Interviewer: The target is the bacterial 3-deoxy-D-manno-octulosonate 8-phosphate phosphatase KdsC: MYNGLTERARAIRMVITDCDGVLTDNGVYYGAEGEILKRFSIRDGMGVERLRTLAGIATGIVTGEQSPSIRRRAEKLGIEECHLGISDKAAVLQSIACRRTLPLAAIAYIGDDINDLGAMSLAGLCACPTDALPEVKNRADFICTQAGGHGAFREFAELILAAHIKS

The starting binder is a nanobody, numbered sequentially along its chain: QVQLVESGGGLVQAGGSLRLSCAASGSIKNANQAGWYRQAPGKQRELVAAIDIPGKIYYADSVKGRFTISRDNAKNTVYLQMNSLKPGDTAVYYCNLFFATKGGYAQYWGQGTQVTVSS

Predicted structure:
Amino acid sequence: MYNGLTERARAIRMVITDCDGVLTDNGVYYGAEGEILKRFSIRDGMGVERLRTLAGIATGIVTGEQSPSIRRRAEKLGIEECHLGISDKAAVLQSIACRRTLPLAAIAYIGDDINDLGAMSLAGLCACPTDALPEVKNRADFICTQAGGHGAFREFAELILAAHIKS
Amino acid sequence: QVQLVESGGGLVQAGGSLRLSCAASGSIKNANQAGWYRQAPGKQRELVAAIDIPGKIYYADSVKGRFTISRDNAKNTVYLQMNSLKPGDTAVYYCNLFFATKGGYAQYWGQGTQVTVSS
């Protein structure tokens, strides 16, 4: 692990994630009445739980999407910070940090697309899935080996946990 | 326990400069982030500038190019050089240190120093 990466990971007290392209594979299922389903990875869900239970690290979701399935998934995982319909992810990340009295150095962010770059630039540690856009990979402090919706979030969660529990 | 004391604030005309200092009562070498925040009357506290380990620096868009944050580990002091000041920079400025600790974190805040920029 890159030296600065471990030190940054040790400082993290909250992980904020985009939804589509990170927690999902960017796929949506449409029927005659519109979007029906999104698919989420169980491995990522365990990442949320392990961050919370092993290190006291909360997870939040910030997304431009308003899909009800995202809110239901957040509820299932005990995610209190679930911000849907967001156009300015960087502003919301700052708002979350302010309300929780956390510096930006304590916030990690994982995103996959151009609209994540602002939030990634603010976060103390930023990551992306292996299938993120090239511009996003160029900004990321850590590029996951796993794809969005296929364990990328879990991989990032385990990187952070390793710095906190050294297991 | 670290105590922070800000100094260097005051009244200055638009276009002028001030240098804020934040003296820490203990070592700042291992602070994961040192930062300057400000709060104008009736507004929320906002981050102005921060420097972390290993050295990533943040500036709010409204101050980029005009303000410079630095730290002197030997003197346990954090600085904010403020040039080309505008009336909109008027606020109480607060110093903050953040330390990651085993199993948690510690944060320390100064009492604040008033900066007033007259037109």
């Amino acid at each position: 692990m890159y030296n600065g990466l471990t030190e940054r990971a040790r400082a993290i007290r909250m992980v904020i994630t985009d939804c589509d392209g990170v927690l999902t594979d960017n796929g949506v299922y449409y029927g005659a009445e519109g979007e029906i389903l999104k698919r989420f990875s169980i491995r990522d869900g365990m990442g949320v739980e392990r961050l919370r239970t092993l290190a006291g690290i909360a997870t939040g979701i910030v997304t431009g999407e308003q899909s009800p399935s995202i809110r239901r998934r957040a509820e299932k995982l005990g995610i209190e910070e679930c911000h849907l319909g967001i156009s300015d992810k960087a502003a919301v990340l700052q708002s979350i940090a302010c309300r929780r009295t956390l510096p930006l150095a304590a916030i990690a962010y994982i995103g996959d697309d151009i609209n994540d770059l602002g939030a990634m630039s603010l976060a103390g540690l930023c990551a992306c899935p292996t299938d993120a856009l090239p511009e996003v990979k160029n900004r990321a402090d850590f590029i996951c080996t796993q794809a969005g919706g296929h364990g990328a979030f879990r991989e990032f969660a385990e990187l952070i946990l390793a710095a906190h529990i050294k297991s | 326990q670290v105590q922070l004391v800000e100094s260097g604030g005051g009244l200055v005309q638009a276009g002028g400069s001030l240098r804020l200092s934040c003296a820490a009562s203990g070592s700042i070498k291992n602070a994961n982030q040192a930062g300057w925040y400000r709060q104008a009357p009736g507004k929320q506290r906002e981050l102005v500038a921060a420097i972390d380990i290993p050295g990533k620096i943040y500036y709010a868009d409204s101050v980029k190019g005009r303000f410079t944050i630095s730290r002197d580990n030997a003197k346990n002091t954090v600085y904010l050089q403020m040039n080309s000041l505008k009336p909109g920079d008027t606020a109480v400025y607060y110093c903050n240190l953040f330390f990651a600790t085993k199993g948690g974190y510690a944060q320390y805040w100064g009492q604040g120093t008033q900066v007033t920029v007259s037109s």

Designer: All structures and binding outcomes here come from computation, not measurement.

Interviewer: How would the binder fare with serine in place of Ala106, a CDR3 residue without steady target contact?

Designer: It is predicted to be on par with the start, so alanine stays. Serine's hydroxyl finds no lasting partner.

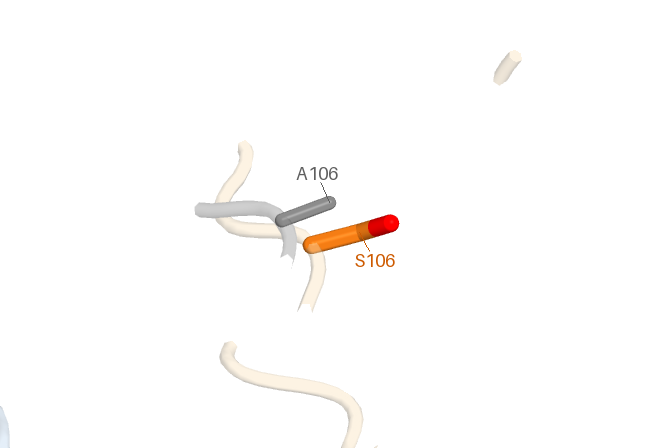
Serine in place of Ala106, with old side chains gray, new ones orange and target residues blue, though none is close enough here. Only one of the repeated predictions is pictured each time, with dashes for its possible hydrogen bonds; the text goes by what most predictions agree on, which may be fewer bonds.

Interviewer: Is proline in place of Gly104 favourable? That CDR3 glycine grazes target Arg13.

Designer: Yes, it is predicted to help, and this mutant becomes the best design so far. Proline also just grazes Arg13, but the backbones of binder Thr101 and Gly103 now hydrogen-bond to that arginine. Proline restricts backbone rotation, so it may hold the loop in a suitable shape.

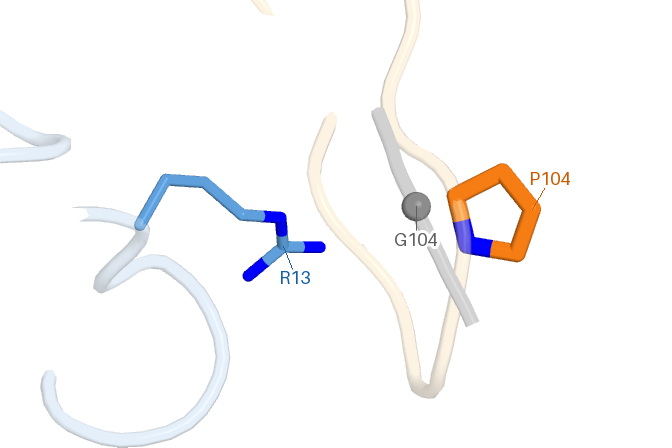
Proline in place of Gly104, with target Arg13.

Interviewer: Could phenylalanine in place of Asp52, asparagine in place of Tyr58 and glycine in place of Lys102 boost predicted binding? In CDR2, Asp52 has no steady contact, while Tyr58 hydrogen-bonds to target Gln94 and rests against Leu104 and Leu122. In CDR3, Lys102 meets target His164, Ile165 and Ser167.

Designer: No, they are expected to reduce it. The binder repositions: Phe52 meets target Leu104, Ala105 and Gly124, Asn58 hydrogen-bonds to the Ser121 backbone, and Gly102 loses contact. Binder Lys56 trades two hydrogen bonds for a salt bridge with target Asp141. Uncovering the leucines may hurt, but the mutations can't be separated.

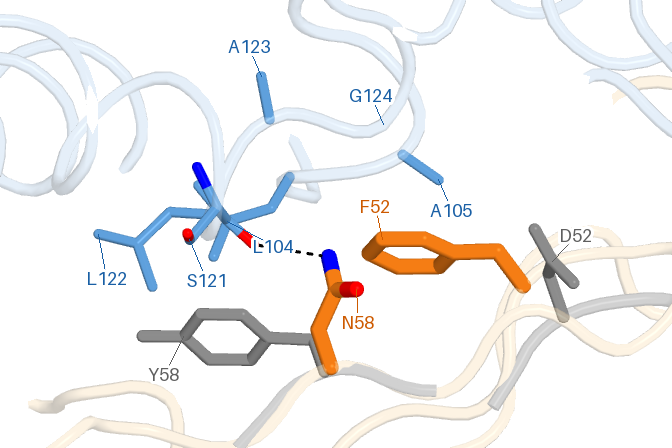
Asparagine in place of Tyr58 and phenylalanine in place of Asp52, old binder overlaid on the new pose, with target Leu104, Ala105 and Ser121 to Gly124.

Interviewer: Any penalty from valine in place of Ala100, which sits in CDR3 against target Ala11?

Designer: Yes, a large predicted one. Valine touches target Arg10 as well as Ala11, but binder Thr101 loses its hydrogen bond to Arg13, and binder Lys56 nears the similarly charged target Arg139. The branched side chain probably crowds a spot suited to a methyl group.

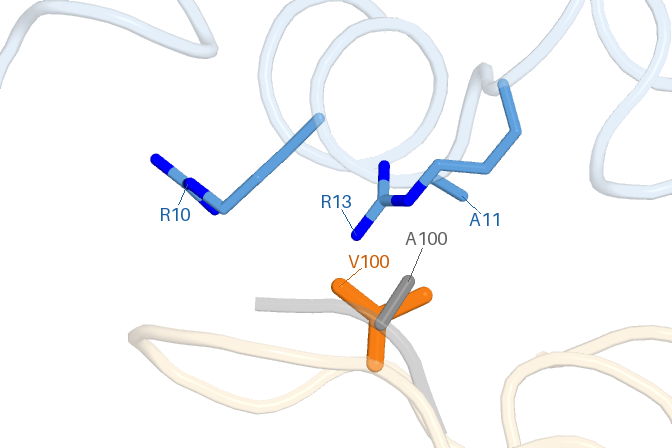
Valine in place of Ala100, with target Arg10, Ala11 and Arg13.

Interviewer: How would serine in place of Ala106 fare in the proline-bearing design, where that alanine still lacks steady contact?

Designer: It is modelled as level with the best design so far, which stands. Serine again stays clear of the target.

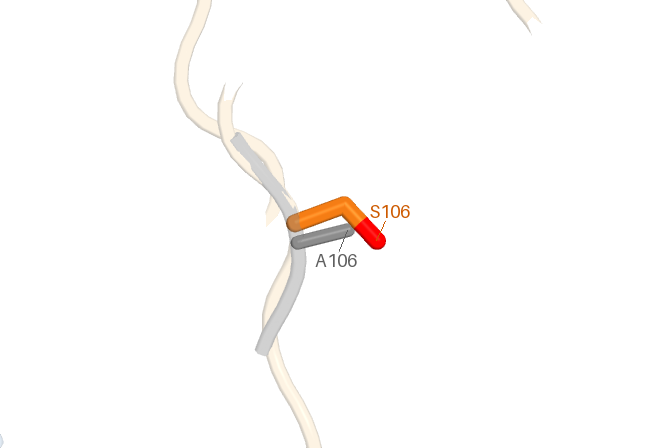
Serine in place of Ala106, with no target residue close enough to draw.

Interviewer: Is it favourable to put methionine in place of Asn32, tryptophan in place of Thr101 and glutamate in place of Tyr105? Asn32, in CDR1, touches target Ala11; the other two contact Arg13.

Designer: No, the prediction is strongly unfavourable. No reliable binding arrangement emerges, so I can't describe new contacts or blame any single mutation.

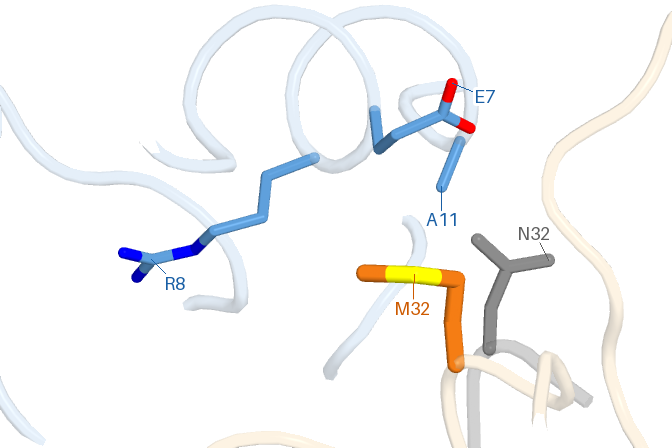
Methionine in place of Asn32, with target Glu7, Arg8 and Ala11.

Interviewer: Could valine in place of Ala34 and asparagine in place of Tyr105 boost predicted binding? Ala34, in CDR1, has no steady contact, and Tyr105 leans on target Arg13.

Designer: Yes, they are expected to, and both carry forward. Neither new residue holds the target, and binder Gly103 loses its bond to Arg13. However, binder Gln44, Phe98 and Gln107 gain contacts with target Cys98, Ala11 and Pro103, respectively. The benefit seems indirect, and could come from either mutation.

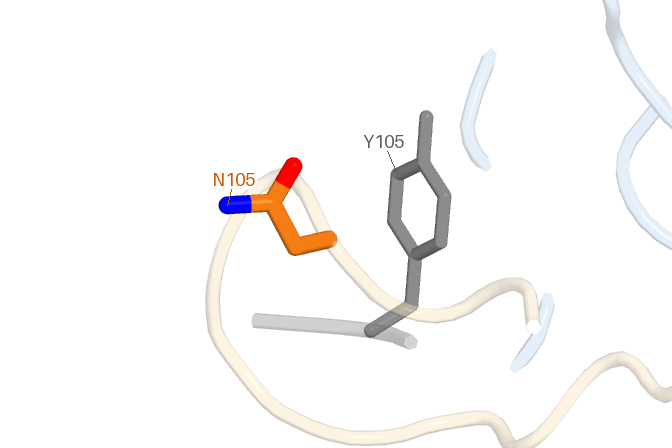
Asparagine in place of Tyr105, old binder overlaid on the new pose, with no target residue close enough to draw.

Interviewer: Any penalty from isoleucine in place of Asn32, which still touches target Ala11?

Designer: Yes, a heavy one is predicted. Isoleucine keeps that contact, but binder Gln33 leaves target Pro103 and binder Phe98 leaves Ala11. In this arrangement, a branched hydrophobic group may unsettle its neighbours.

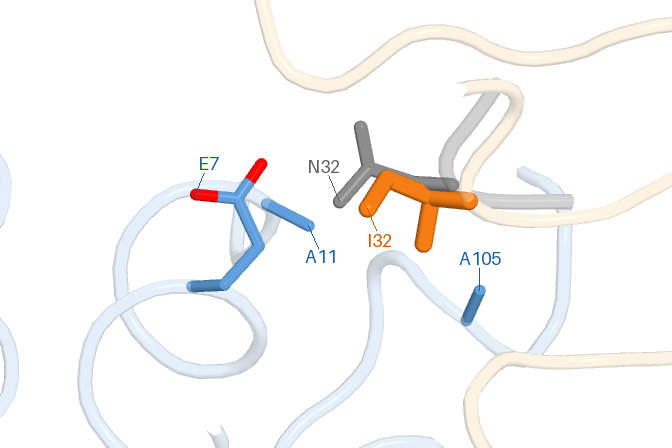
Isoleucine in place of Asn32, with target Glu7, Ala11 and Ala105.

Interviewer: How would isoleucine in place of Asn32 fare alongside alanine in place of Gln107? That CDR3 glutamine hydrogen-bonds to the target's Thr101 backbone and lies against Pro103.

Designer: The pair is predicted to fare far worse than the best design so far. The binder resettles, with Ile32 on target Pro103 and Ala107 only brushing Thr101. Binder Lys56 and Tyr58 lose hydrogen bonds to target Ser121 and Gln94. Apparently nothing replaces the lost anchors.

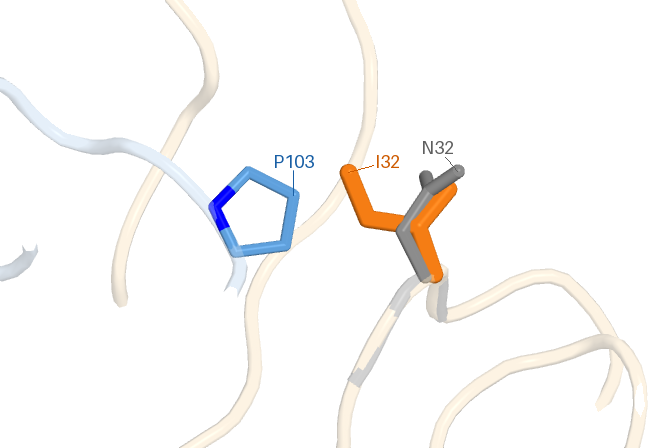
Isoleucine in place of Asn32, old binder overlaid on the new pose, with target Pro103.

Interviewer: Is serine in place of Ala106 favourable together with alanine in place of Gln107? Ala106 now grazes target Arg13, while Gln107 holds Thr101 and Pro103.

Designer: No, it is predicted to be very unfavourable, and no dependable complex forms in the model. Serine was neutral earlier, so I suspect the missing glutamine.

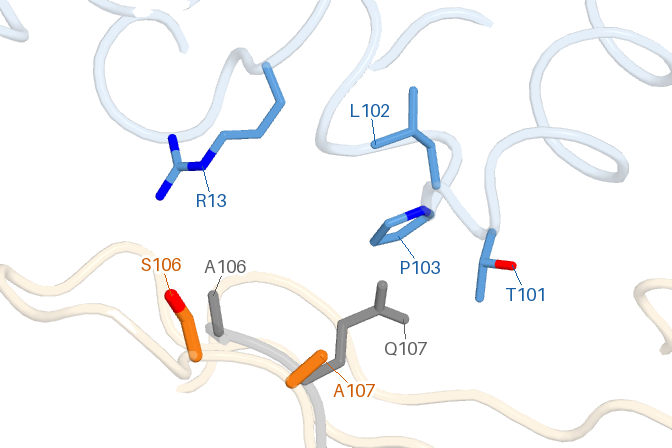
Alanine in place of Gln107 and serine in place of Ala106, overlaid on the earlier pose, with target Arg13 and Thr101 to Pro103.

Interviewer: Could alanine in place of Gln107 alone boost predicted binding, given those same glutamine contacts?

Designer: No, it is predicted to reduce binding sharply, again leaving the binder's placement uncertain. Alanine has no amide to reach the target's backbone, and this design seems to depend on that link.

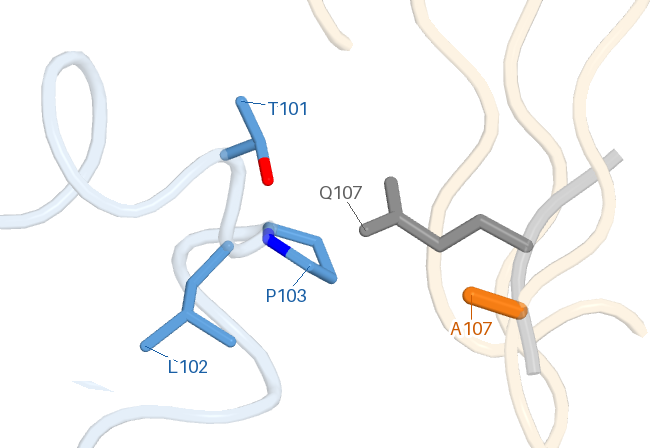
Alanine in place of Gln107, with target Thr101, Leu102 and Pro103.

Interviewer: Any penalty from isoleucine in place of Asn32 plus glutamate in place of Lys102? Asn32 touches target Ala11, and Lys102 currently has no steady partner.

Designer: Yes, a large predicted penalty. Ile32 meets target Glu7 and Ala11, while Glu102 only skims Arg13 and His164, without a salt bridge. Binder Gln33 again leaves target Pro103, so the isoleucine may be enough to explain it.

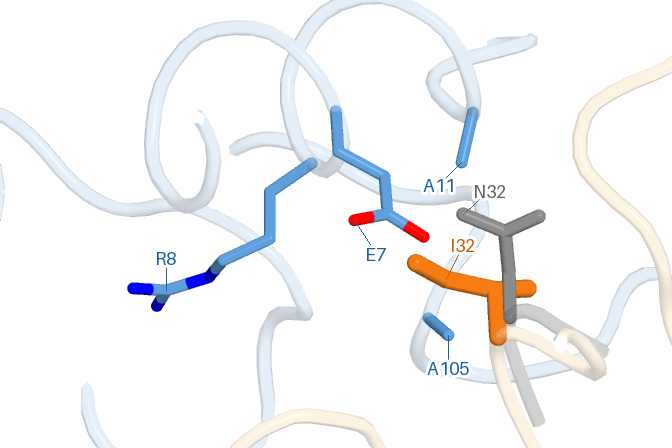
Isoleucine in place of Asn32, with target Glu7, Arg8, Ala11 and Ala105.

Interviewer: How would the binder fare with aspartate in place of Asn30, tyrosine in place of Asn105 and alanine in place of Gln107? Neither asparagine contacts the target steadily; Gln107 holds target Thr101 and Pro103.

Designer: It is expected to do much worse. In an altered orientation, Tyr105 hydrogen-bonds to the target's Ala11 backbone and lies against Arg13, Pro103 and Ala106. Asp30 makes no contact, and Ala107 hardly reaches Thr101. Binder Asn32 and Gln33 lose contacts with target Ala11 and Ala105, so the tyrosine's gains seem outweighed.

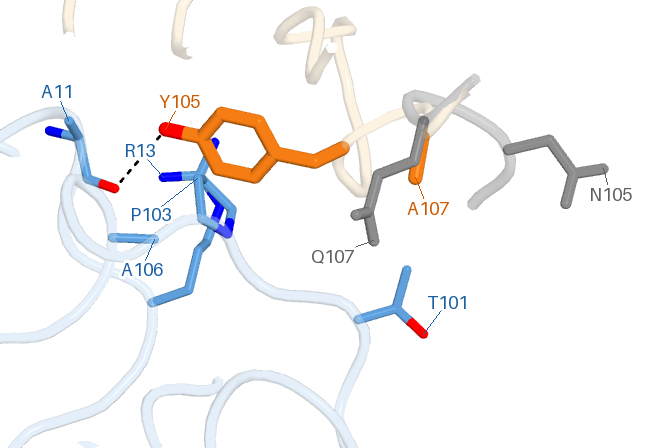
Tyrosine in place of Asn105 and alanine in place of Gln107, old binder overlaid on the new pose, with target Ala11, Arg13, Thr101, Pro103 and Ala106.

Interviewer: Is aspartate in place of Asn30, that non-contacting CDR1 residue, favourable alone?

Designer: No, it is predicted to be unfavourable. Aspartate stays off the target too, though binder Gln33 loses touch with target Pro103. The contacts don't really explain why.

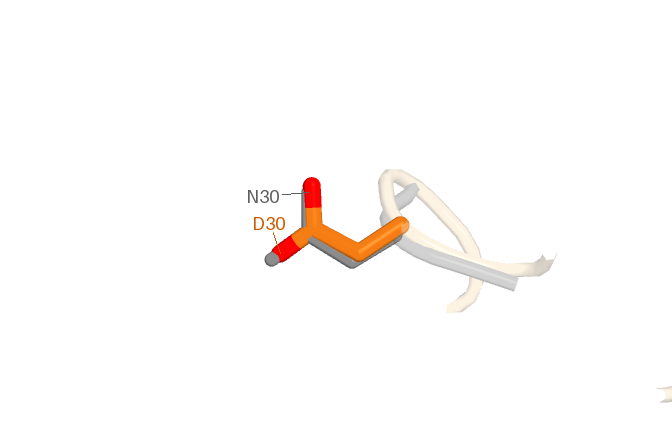
Aspartate in place of Asn30, with no target residue close enough to draw.

Interviewer: Could isoleucine in place of Asn32, tyrosine in place of Asn105 and alanine in place of Gln107 boost predicted binding? Asn32 touches target Ala11, Asn105 lacks a partner, and Gln107 holds target Thr101 and Pro103.

Designer: Yes, they are expected to, making this the best design so far. The binder reorients, leaving Ile32 and Ala107 in only faint contact. Tyr105 bonds to the target's Ala11 backbone and nestles against Arg13, Pro103 and Ala106. Binder Asp52 gains a salt bridge with target Arg8, and the backbone of binder Leu47 bonds to target Gln94.

The same mutant without tyrosine fared very poorly, so tyrosine matters here. Yet it didn't rescue the Asp30 mutant. The combination probably permits an arrangement where new anchors replace the glutamine's.

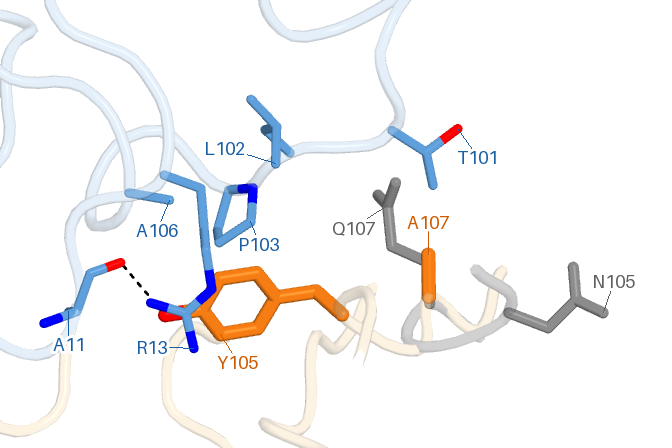
Tyrosine in place of Asn105 and alanine in place of Gln107, old binder overlaid on the new pose, with target Ala11, Arg13, Thr101 to Pro103 and Ala106.

Interviewer: Any penalty from arginine in place of Asp52, which now pairs with target Arg8 and touches Ala105?

Designer: Yes, a severe one is predicted. Arg52 bonds to the target's Leu122 backbone instead, and the binder moves, losing its Leu47 bond to target Gln94. Reversing the charge removes the salt bridge and probably repels Arg8.

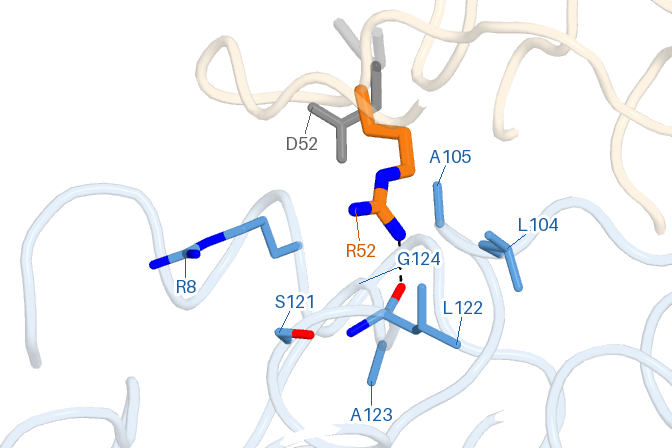
Arginine in place of Asp52, with target Arg8, Leu104, Ala105 and Ser121 to Gly124.

Interviewer: How would alanine in place of Phe98 fare? That CDR3 ring covers target Thr101, Leu102 and Pro103.

Designer: It is predicted to fare far worse, with no trustworthy docking position. A methyl group presumably can't cover this largely nonpolar loop as the ring does.

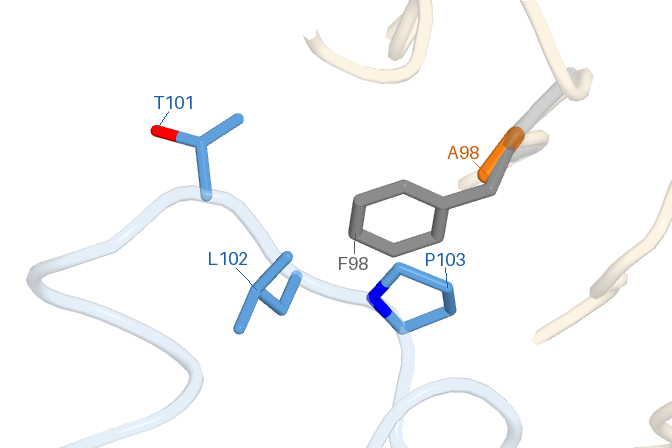
Alanine in place of Phe98, overlaid on the earlier pose, with target Thr101, Leu102 and Pro103.

Interviewer: Are glycine in place of Pro54 and alanine in place of Tyr105 favourable? Pro54, in CDR2, rests on target Glu7 and Arg8; Tyr105 engages Ala11, Arg13, Pro103 and Ala106.

Designer: No, the pair is predicted to be highly unfavourable. Both positions lose contact, the binder slips, and its Asp52 parts from target Arg8. Both rings may brace this arrangement, but their shares are unresolved.

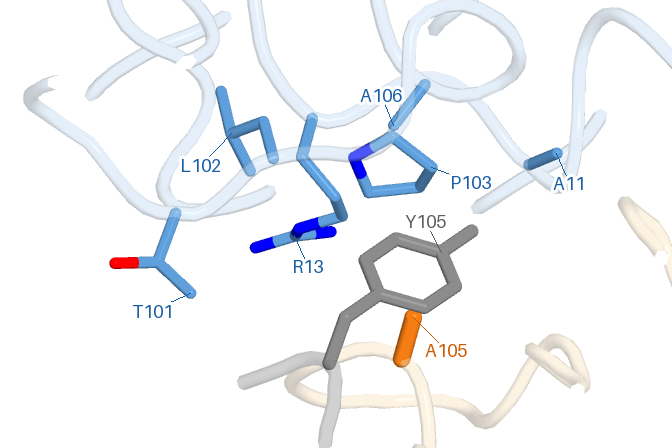
Alanine in place of Tyr105, with target Ala11, Arg13, Thr101 to Pro103 and Ala106.

Interviewer: Which design is best overall?

Designer: The one with isoleucine in place of Asn32, valine in place of Ala34, proline in place of Gly104 and alanine in place of Gln107, with Tyr105 restored. It has a confidently modelled interface and is predicted to bind far better than the start: QVQLVESGGGLVQAGGSLRLSCAASGSIKNAIQVGWYRQAPGKQRELVAAIDIPGKIYYADSVKGRFTISRDNAKNTVYLQMNSLKPGDTAVYYCNLFFATKGPYAAYWGQGTQVTVSS

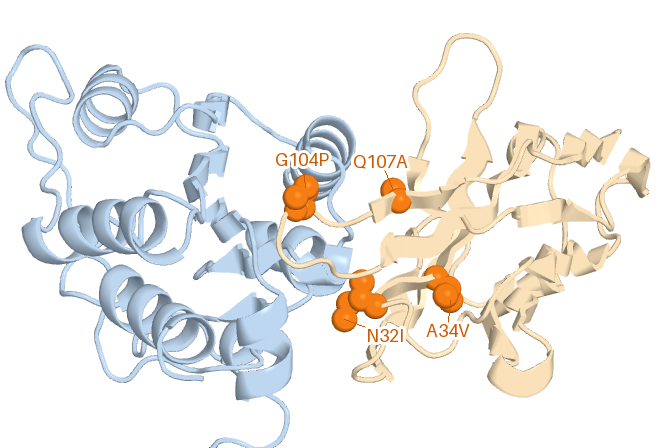
The final complex, target pale blue and binder pale orange, with side chains that differ from the start as orange spheres.

Interviewer: What does this target want from a binder?

Designer: The predictions favour aromatic rings around target Pro103: binder Phe98 over the Thr101 to Pro103 loop, and Tyr105 reaching Ala11 and Arg13. They favour an acidic residue at binder position 52 facing target Arg8, with Pro54 alongside and proline shaping CDR3 at 104.

The modelled interface also uses binder Gln33 and Lys56 to hydrogen-bond to the target's backbone, near Ala105 and Ser121 respectively, while binder Leu47 and Tyr58 cover target Leu104.

The predictions discourage positive charge at binder position 52, stripping the ring at 98, extra bulk at 100 and aspartate at 30. Ile32 and Ala107 are each disfavoured alone, and favoured only together with Tyr105.